# Shaping a nanobody's interface with PAI 1

The target was protease synthase and sporulation negative regulatory protein PAI 1, from Bacteroidota.

Target sequence: MVIALAQQKIFFKEKIMESNISIRHATNEDIFSIQYIAFSTWPVAYSAILSQEQLDYMLDLFYNEDALKDQMKNGHTFLIAEFNKEVIGFASFNFIADQTYKLQKLYVLPTIQQKGSGRILLNEVIDQVKKLGAKKLQLNVNRHNKALLFYEKLGFEIIKEDDINIGHDYFMNDYVMEKSI

Starting nanobody, numbered sequentially along its chain: EVQLLESGGGLVQPGGSLRLSCAASGFTISDYWMSWVRQAPGKGPEWVSGINERGGRIYYARSVEGRFTISRDNSKNTLYLQMNSLRAEDTAVYYCAKLELSDIEGVGSVSMHRGQGTLVTVSS

Structure prediction before any mutation:
């Protein structure tokens, strides 16, 4: 009884928070929030994989204000996930070729023990690219990142390896994964 | 129950200093990345600084680098933010946050729990 009541309480709390997640398109006014999510998540997510120097370089390279504005101007769609009007995540995607879109960014920072916000945001990306005519969705994931298992469980498959030079002899050592949609 | 209690905020003149403290209970901070986040009136939250479990990796927002110092005392279960050379732009509610990589949410999924914050006002 006690264990069941505690689990039921946790379940209701998580269910309520998921039902309050909303997703909208970003504008330039959301750059501040995108940076907040990226700067909060990247050190935790990548410190075991990347040196501090490389991580600092990449955050500046990809998430400075002009870089984000240029991405938005050049065909990247950004989505914002909110919980009770608080930004808790973002994603971006763009067309790359032949009915294929690429998920470029997927980062979430739930403020409570909310699980599933990344899946909800990814499902919205999938729904939107389907409406745009996509048959495939690709993404990159670092070969040492546990997120590989998350994407595999959602139907993504590794289709190749990619070692991306991002300047200053820094590399992203990724798998390219793809889901037929 | 995870709880974070920030303290040390107040009114200070430009160029002044304050030290914020964050007392943690319900968990052991040495197991987690910790951060400071601030929210100025009418603006969204802004990441200020982060520190890993043992303090070997420390990161700062460009707006505070060289002026603020994050530190942790794991034996007291407490996080600190030393703020020097304060400016009007530093006026905000400052929140202490516990961060944890989430196995469920993909590459950039990080769970955050933050306290209620402490107000810092920098005004001449």

All structures and outcomes here were predicted by computation, and none was measured in an experiment.

## CDR3 and the CDR1–CDR2 surface

The first trial made the replacements R57F in CDR2 and E105R in CDR3. The binder's Arg57 had packed against target Ser47 and Gln52 and hydrogen-bonded to the backbone of Ser47 and Leu50, while its Glu105 had bonded to the backbone of target Gly116, Ser117 and Gly118. Modeling suggested that the binder lost affinity, so the starting design remained the incumbent, the best so far. Phe57 kept the packing without the hydrogen bonds, and Arg105 only grazed target Arg119 and Phe150. Backbone NH groups suit a carboxylate, so the charge reversal was a plausible cause, though it was not tested alone.

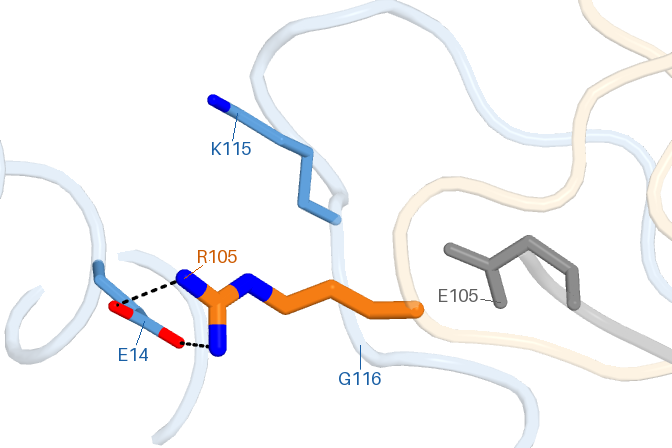
E105R near target Glu14, Lys115 and Gly116, with the old binder laid onto the new pose, the old side chain in gray, the new in orange and target residues in blue. Here and below, any dashes link polar atoms that lie close in one sampled model; the text counts only contacts that most of the models share.

The second trial combined I104W and S111R in CDR3. Ile104 had rested against target Lys115, and Ser111 had brushed target Pro110 and Ile112. The predictions indicated that the pair might render the binder more potent at binding, and both were carried forward. Trp104 still lay against Lys115, while Arg111 packed against target Thr111 and Ile112. The longer side chains probably covered more surface.

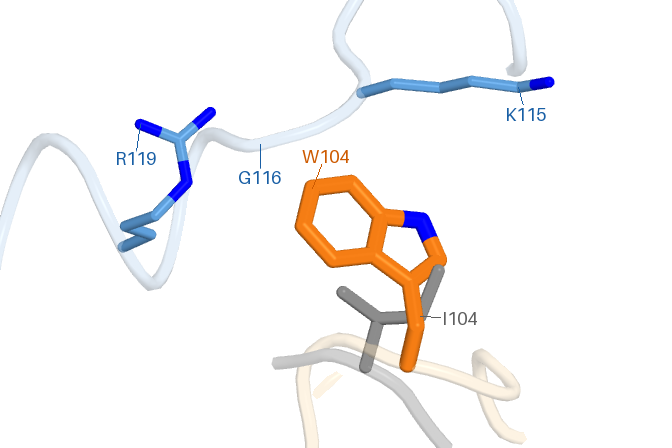
I104W beside target Lys115, Gly116 and Arg119.

The third trial paired W33S in CDR1 with Y59N in CDR2. Trp33 had covered target Pro43, Val44 and Ser47. Tyr59 had touched target Pro43, Gln52, Leu55 and Asp56 and hydrogen-bonded to Ser47. For this variant, predicted affinity declined sharply, and the incumbent stayed. Both new residues made only glancing contact, and CDR3 lost interactions with target Val108, Lys115 and Ser117. Removing two aromatic rings likely stripped away broad packing that helped seat the whole binder.

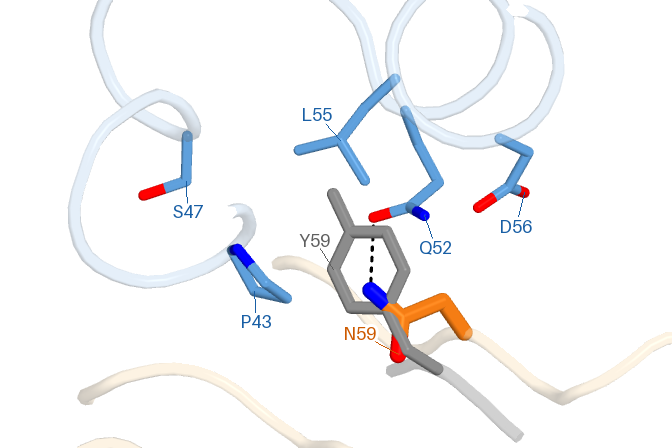
Y59N among target Pro43, Ser47, Gln52, Leu55 and Asp56.

The fourth trial introduced L99F and G106E in CDR3. Leu99 had packed against target Val44, and Gly106 had skimmed target Ala147 and Phe150. Modeling suggested a loss of affinity, and neither replacement was kept. Phe99 reached target Ser40 as well as Val44, and Glu106 made little contact, but binder Glu105 and Gly108 lost hydrogen bonds to target Ser117 and Val108, respectively. Added bulk may have nudged the loop out of position.

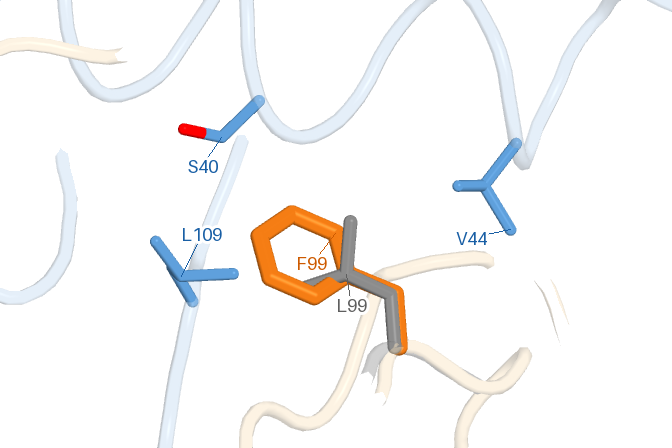
L99F with target Ser40, Val44 and Leu109.

## CDR2 and the middle of CDR3

The fifth trial placed aspartates in CDR2 and CDR3 through G56D and S102D. Gly56 had grazed target Gln52, and Ser102 had had no stable partner. The pair was predicted to make the binder more potent at binding, and the variant became the incumbent. Asp56 only brushed Gln52, Asp102 only brushed target Pro110, and binder Trp104 lost its contact with target Lys115. These contacts did not explain the gain.

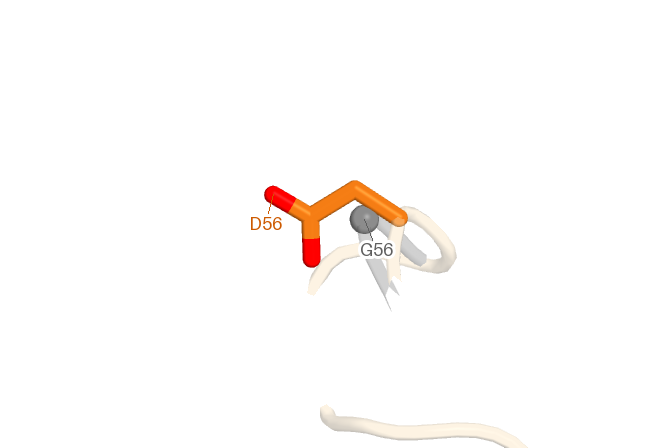
G56D, with no target residue close enough to be drawn.

The sixth trial tested R57A and V110W. Binder Arg57 had still bonded to the backbone of target Ser47 and Leu50. Val110, in CDR3, had nestled among target Thr41, Val44 and Leu109, with a backbone hydrogen bond to target Val108. For this variant, computed affinity fell steeply, and it was set aside. No reliable pose emerged, so its contacts could not be read. Tryptophan may have been too large for the space valine filled, although the trial did not separate the two replacements.

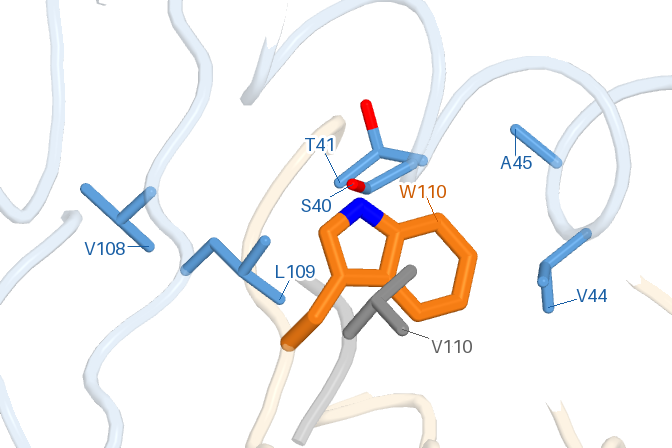
V110W with target Ser40, Thr41, Val44, Ala45, Val108 and Leu109.

The seventh trial made W33F and R57Q, changing two binder residues that had both leaned on target Ser47. Modeling suggested that the binder retained its affinity, and the incumbent stood. Phe33 left Ser47 but still covered target Pro43 and Val44. Gln57 made only faint contacts, and binder Tyr59 slipped off target Asp56. A smaller aromatic ring apparently sufficed at position 33, and the arginine's hydrogen bonds seemed to add little.

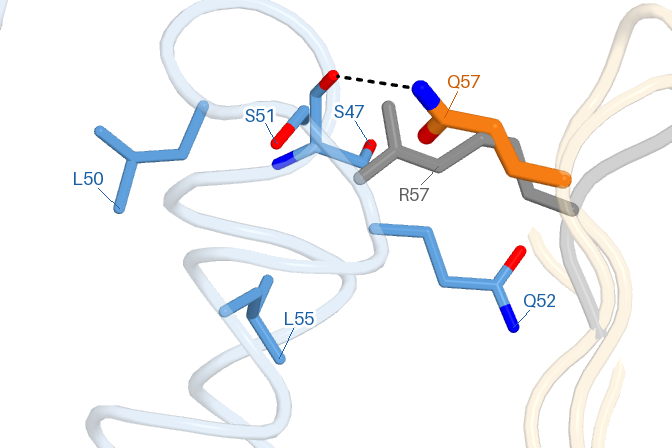
R57Q near target Ser47, Leu50, Ser51, Gln52 and Leu55.

The eighth trial brought G108W and S109E into CDR3. Gly108 had formed a backbone hydrogen bond with target Val108, and Ser109 had lightly touched target Val108 and Pro110. The pair was expected to leave the binder about as potent as the incumbent and was not adopted. Trp108 lost the bond but packed against target Leu106. Glu109 lay against Val108 and bonded to the backbone of target Ser117 and Gly118, while binder Glu105 exchanged its bonds to target Gly116 and Ser117 for a salt bridge with Arg119. Gains and losses probably cancelled.

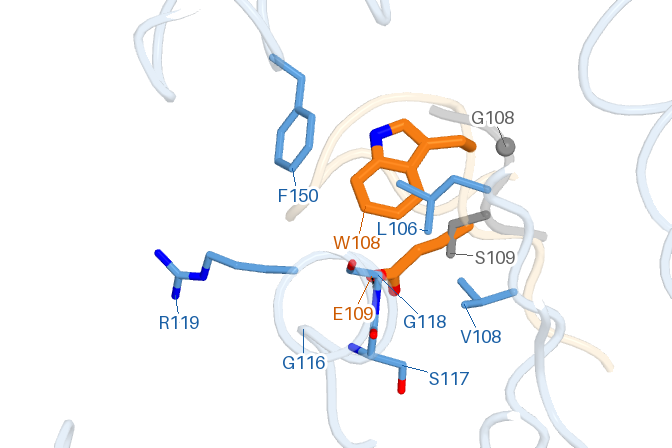
G108W and S109E with target Leu106, Val108, Gly116 through Arg119, and Phe150.

The ninth trial combined R57S and I58T in CDR2. Arg57 had reached target Ser47, Leu50 and Gln52, and the backbone of Ile58 had bonded to Gln52. Predicted affinity held steady, leaving the incumbent in place. Ser57 had no lasting contact, while Thr58 kept the backbone bond, which needs no particular side chain. Exposed hydrogen bonds compete with water, which may be why those of Arg57 were dispensable.

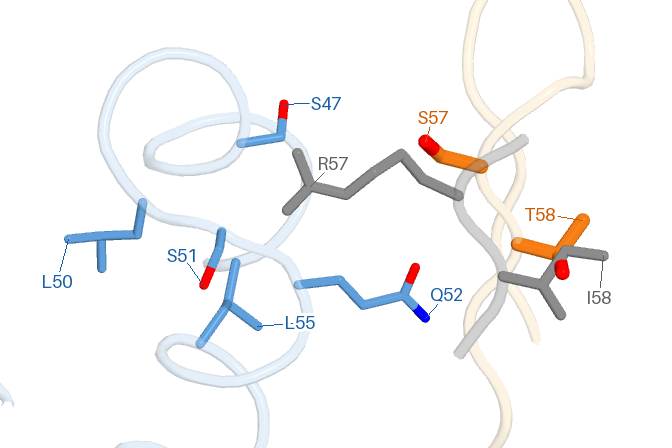
R57S and I58T beside target Ser47, Leu50, Ser51, Gln52 and Leu55.

## The start of CDR3

The tenth trial made L99D and L101F. The two binder leucines had packed against target Val44 and Ala45, respectively. Modeling suggested that the binder lost much of its affinity, and the variant was dropped. It could not be placed on the target with confidence. Burying a charge against valine was a likely penalty, though crowding by Phe101 could also have contributed.

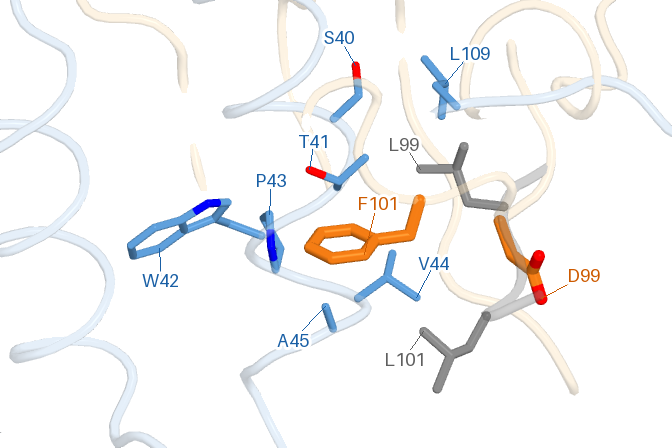
L99D and L101F, with the variant laid onto the earlier design's pose, beside target Ser40 through Ala45 and Leu109.

The eleventh trial removed two binder charges with E100L and D102N. Glu100 had skimmed target Val44, and Asp102 target Pro110. The replacements were predicted to leave the binder about equally potent and were not carried forward. Neither new residue touched the target consistently, suggesting that these positions mattered little in this pose.

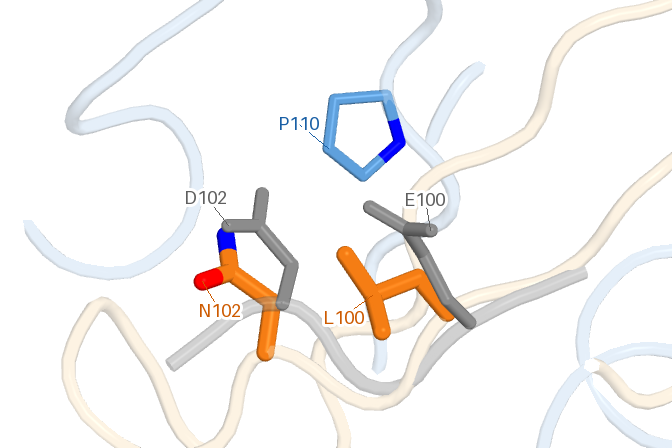
E100L and D102N near target Pro110.

## Central CDR3 and the neighboring loops

The twelfth trial joined R57S with G108F. Binder Arg57 had bonded to the target backbone at Ser47 and Leu50, and binder Gly108 at Val108. For this variant, modeled affinity was essentially unchanged, and the incumbent remained. Ser57 grazed target Gln52. Phe108 kept its backbone bond and packed against target Leu106, Tyr107, Ala147 and Tyr151. Since R57S had been tolerated before, the contacts did not explain why this extra packing brought no gain.

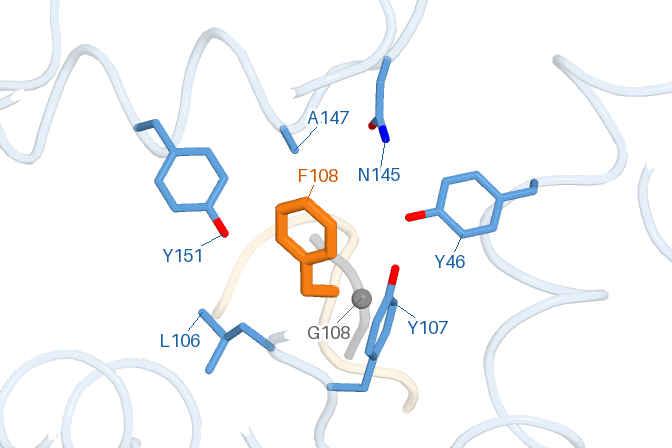
G108F among target Tyr46, Leu106, Tyr107, Asn145, Ala147 and Tyr151.

The thirteenth trial made W104D and G108L. In the incumbent, Trp104 had lacked a steady partner, and Gly108 had held its backbone bond to target Val108. Modeling suggested that the binder gained affinity, and this variant became the incumbent. Asp104 packed against target Lys115 and Gly116 and hydrogen-bonded to Ser117 and the backbone of Gly116 and Gly118, largely taking over from binder Glu105. Leu108 gave up the backbone bond and lay against target Lys146, Ala147 and Phe150. Binder Asp102 also gained a salt bridge with target Lys115, and binder Asp103 met Phe150. The loop seemed to have resettled, with a carboxylate facing backbone NH groups and a leucine on largely nonpolar surface, but neither replacement could be credited alone.

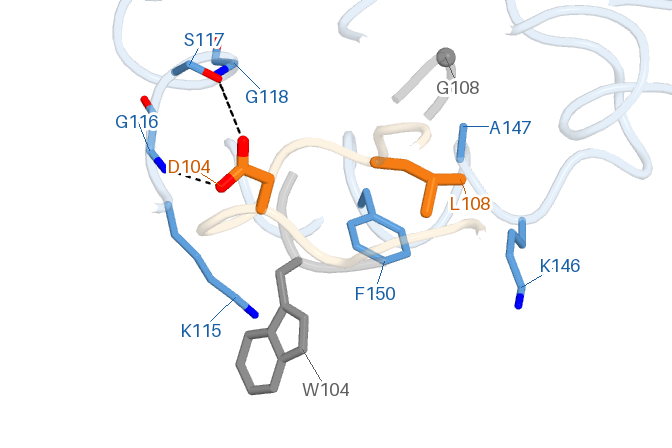
W104D and G108L, with the old binder laid onto the new pose, near target Lys115 through Gly118, Lys146, Ala147 and Phe150.

The fourteenth trial added two acids to CDR3 with G106E and V107E. Gly106 had brushed target Phe150 and Leu154, and Val107 had rested on target Gly118 and Arg119. The predictions left the binder about as potent as the incumbent, which was kept. Glu106 formed a salt bridge with target Lys153, and Glu107 touched target Lys115 and bonded to the backbone of Gly116. However, binder Leu101 and Asp103 came away from target Val44 and Phe150. Lost packing and the cost of shedding water may have offset the new polar contacts.

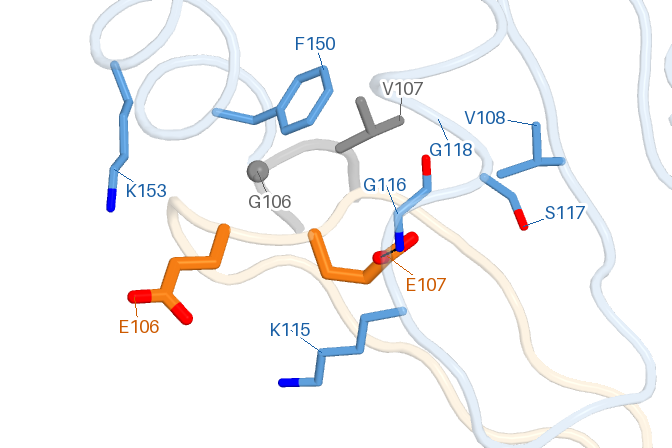
G106E and V107E with target Val108, Lys115 through Gly118, Phe150 and Lys153.

The fifteenth trial paired Y59N with S109Y. Binder Tyr59 had spanned target Pro43, Gln52, Leu55 and Asp56, and binder Ser109 had packed against target Val108 and Pro110. For this variant, predicted affinity declined, and it was discarded. Asn59 made just a hydrogen bond to Asp56, Tyr109 found no new partners, and CDR3 lost contacts with target Lys115 and Phe150. Both variants carrying Y59N had now fared worse, which suggested, without isolating the effect, that the ring's packing mattered.

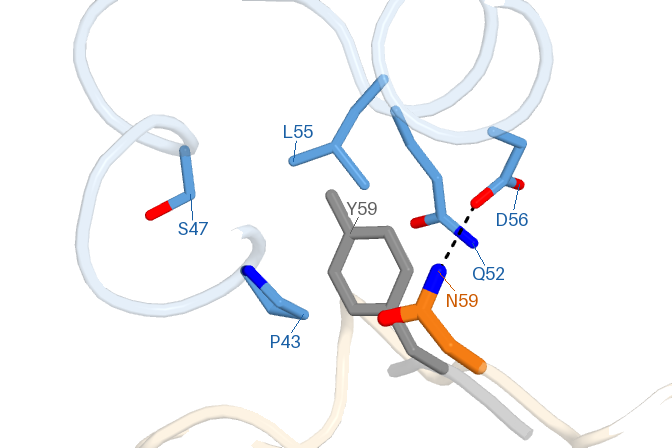
Y59N beside target Pro43, Ser47, Gln52, Leu55 and Asp56.

The sixteenth trial tested W33F and E105D. Binder Trp33 had covered target Pro43, Val44 and Ser47. Binder Glu105 had lain against target Lys115 and Gly116, its backbone bonded to Arg119. Modeling suggested that the binder retained its affinity, and the incumbent stayed. Phe33 again held Pro43 and Val44, while Asp105 kept the bond and packed against Arg119. Binder Arg111 and His113 gained contacts as Tyr59 and Asp102 lost some. Preserving the aromatic ring and the negative charge probably made these replacements tolerable.

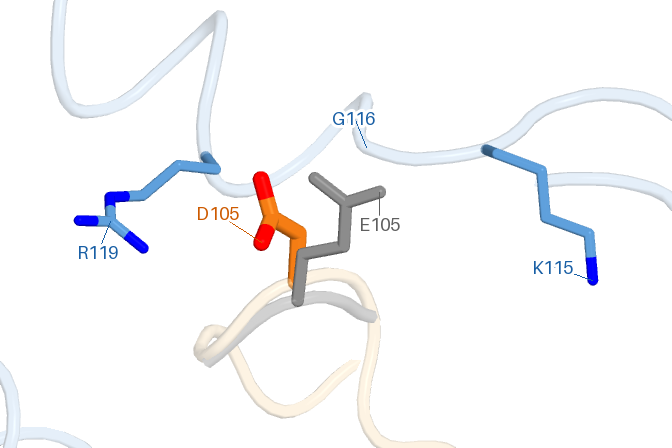
E105D near target Lys115, Gly116 and Arg119.

## The whole interface

The best design came from the thirteenth trial and was predicted to bind far better than the start. It differed from the start by G56D, S102D, I104D (by way of tryptophan), G108L and S111R.

Final sequence: EVQLLESGGGLVQPGGSLRLSCAASGFTISDYWMSWVRQAPGKGPEWVSGINERGDRIYYARSVEGRFTISRDNSKNTLYLQMNSLRAEDTAVYYCAKLELDDDEGVLSVRMHRGQGTLVTVSS

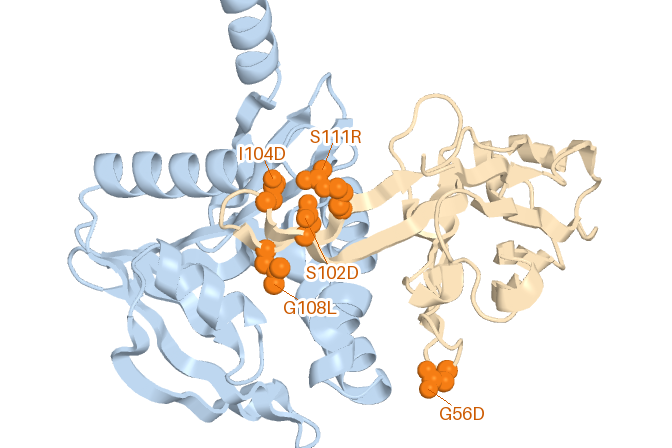
The final complex, with the target in pale blue, the binder in pale orange and the side chains that differ from the start as orange spheres.

Because replacements came in pairs, preferences at single positions remained inferences. Around the target helix bearing Thr41, Pro43 and Val44, the predictions favored well-fitted packing: tryptophan or phenylalanine at binder position 33, tyrosine at 59, leucines at 99 and 101, and a compact valine at 110. Near target Lys115 through Arg119, they favored an acidic CDR3, with Asp102 by the lysine and a carboxylate, finally Asp104, against the backbone. Leu108 and Arg111 belonged to favorable pairs, whereas variants with aromatic rings at 108 only matched the incumbent. Binder framework residues Val37, Pro45 and Trp47 added packing, and Arg62 and Arg114 formed salt bridges with target Asp60 and Glu86, but none was varied.

The predictions tolerated glutamine or serine at binder position 57, threonine at 58 and leucine at 100. They disfavored variants with small polar residues at 33 and 59, a charge or an aromatic ring at 99, bulky rings at 101 or 110, or a positive charge at 105.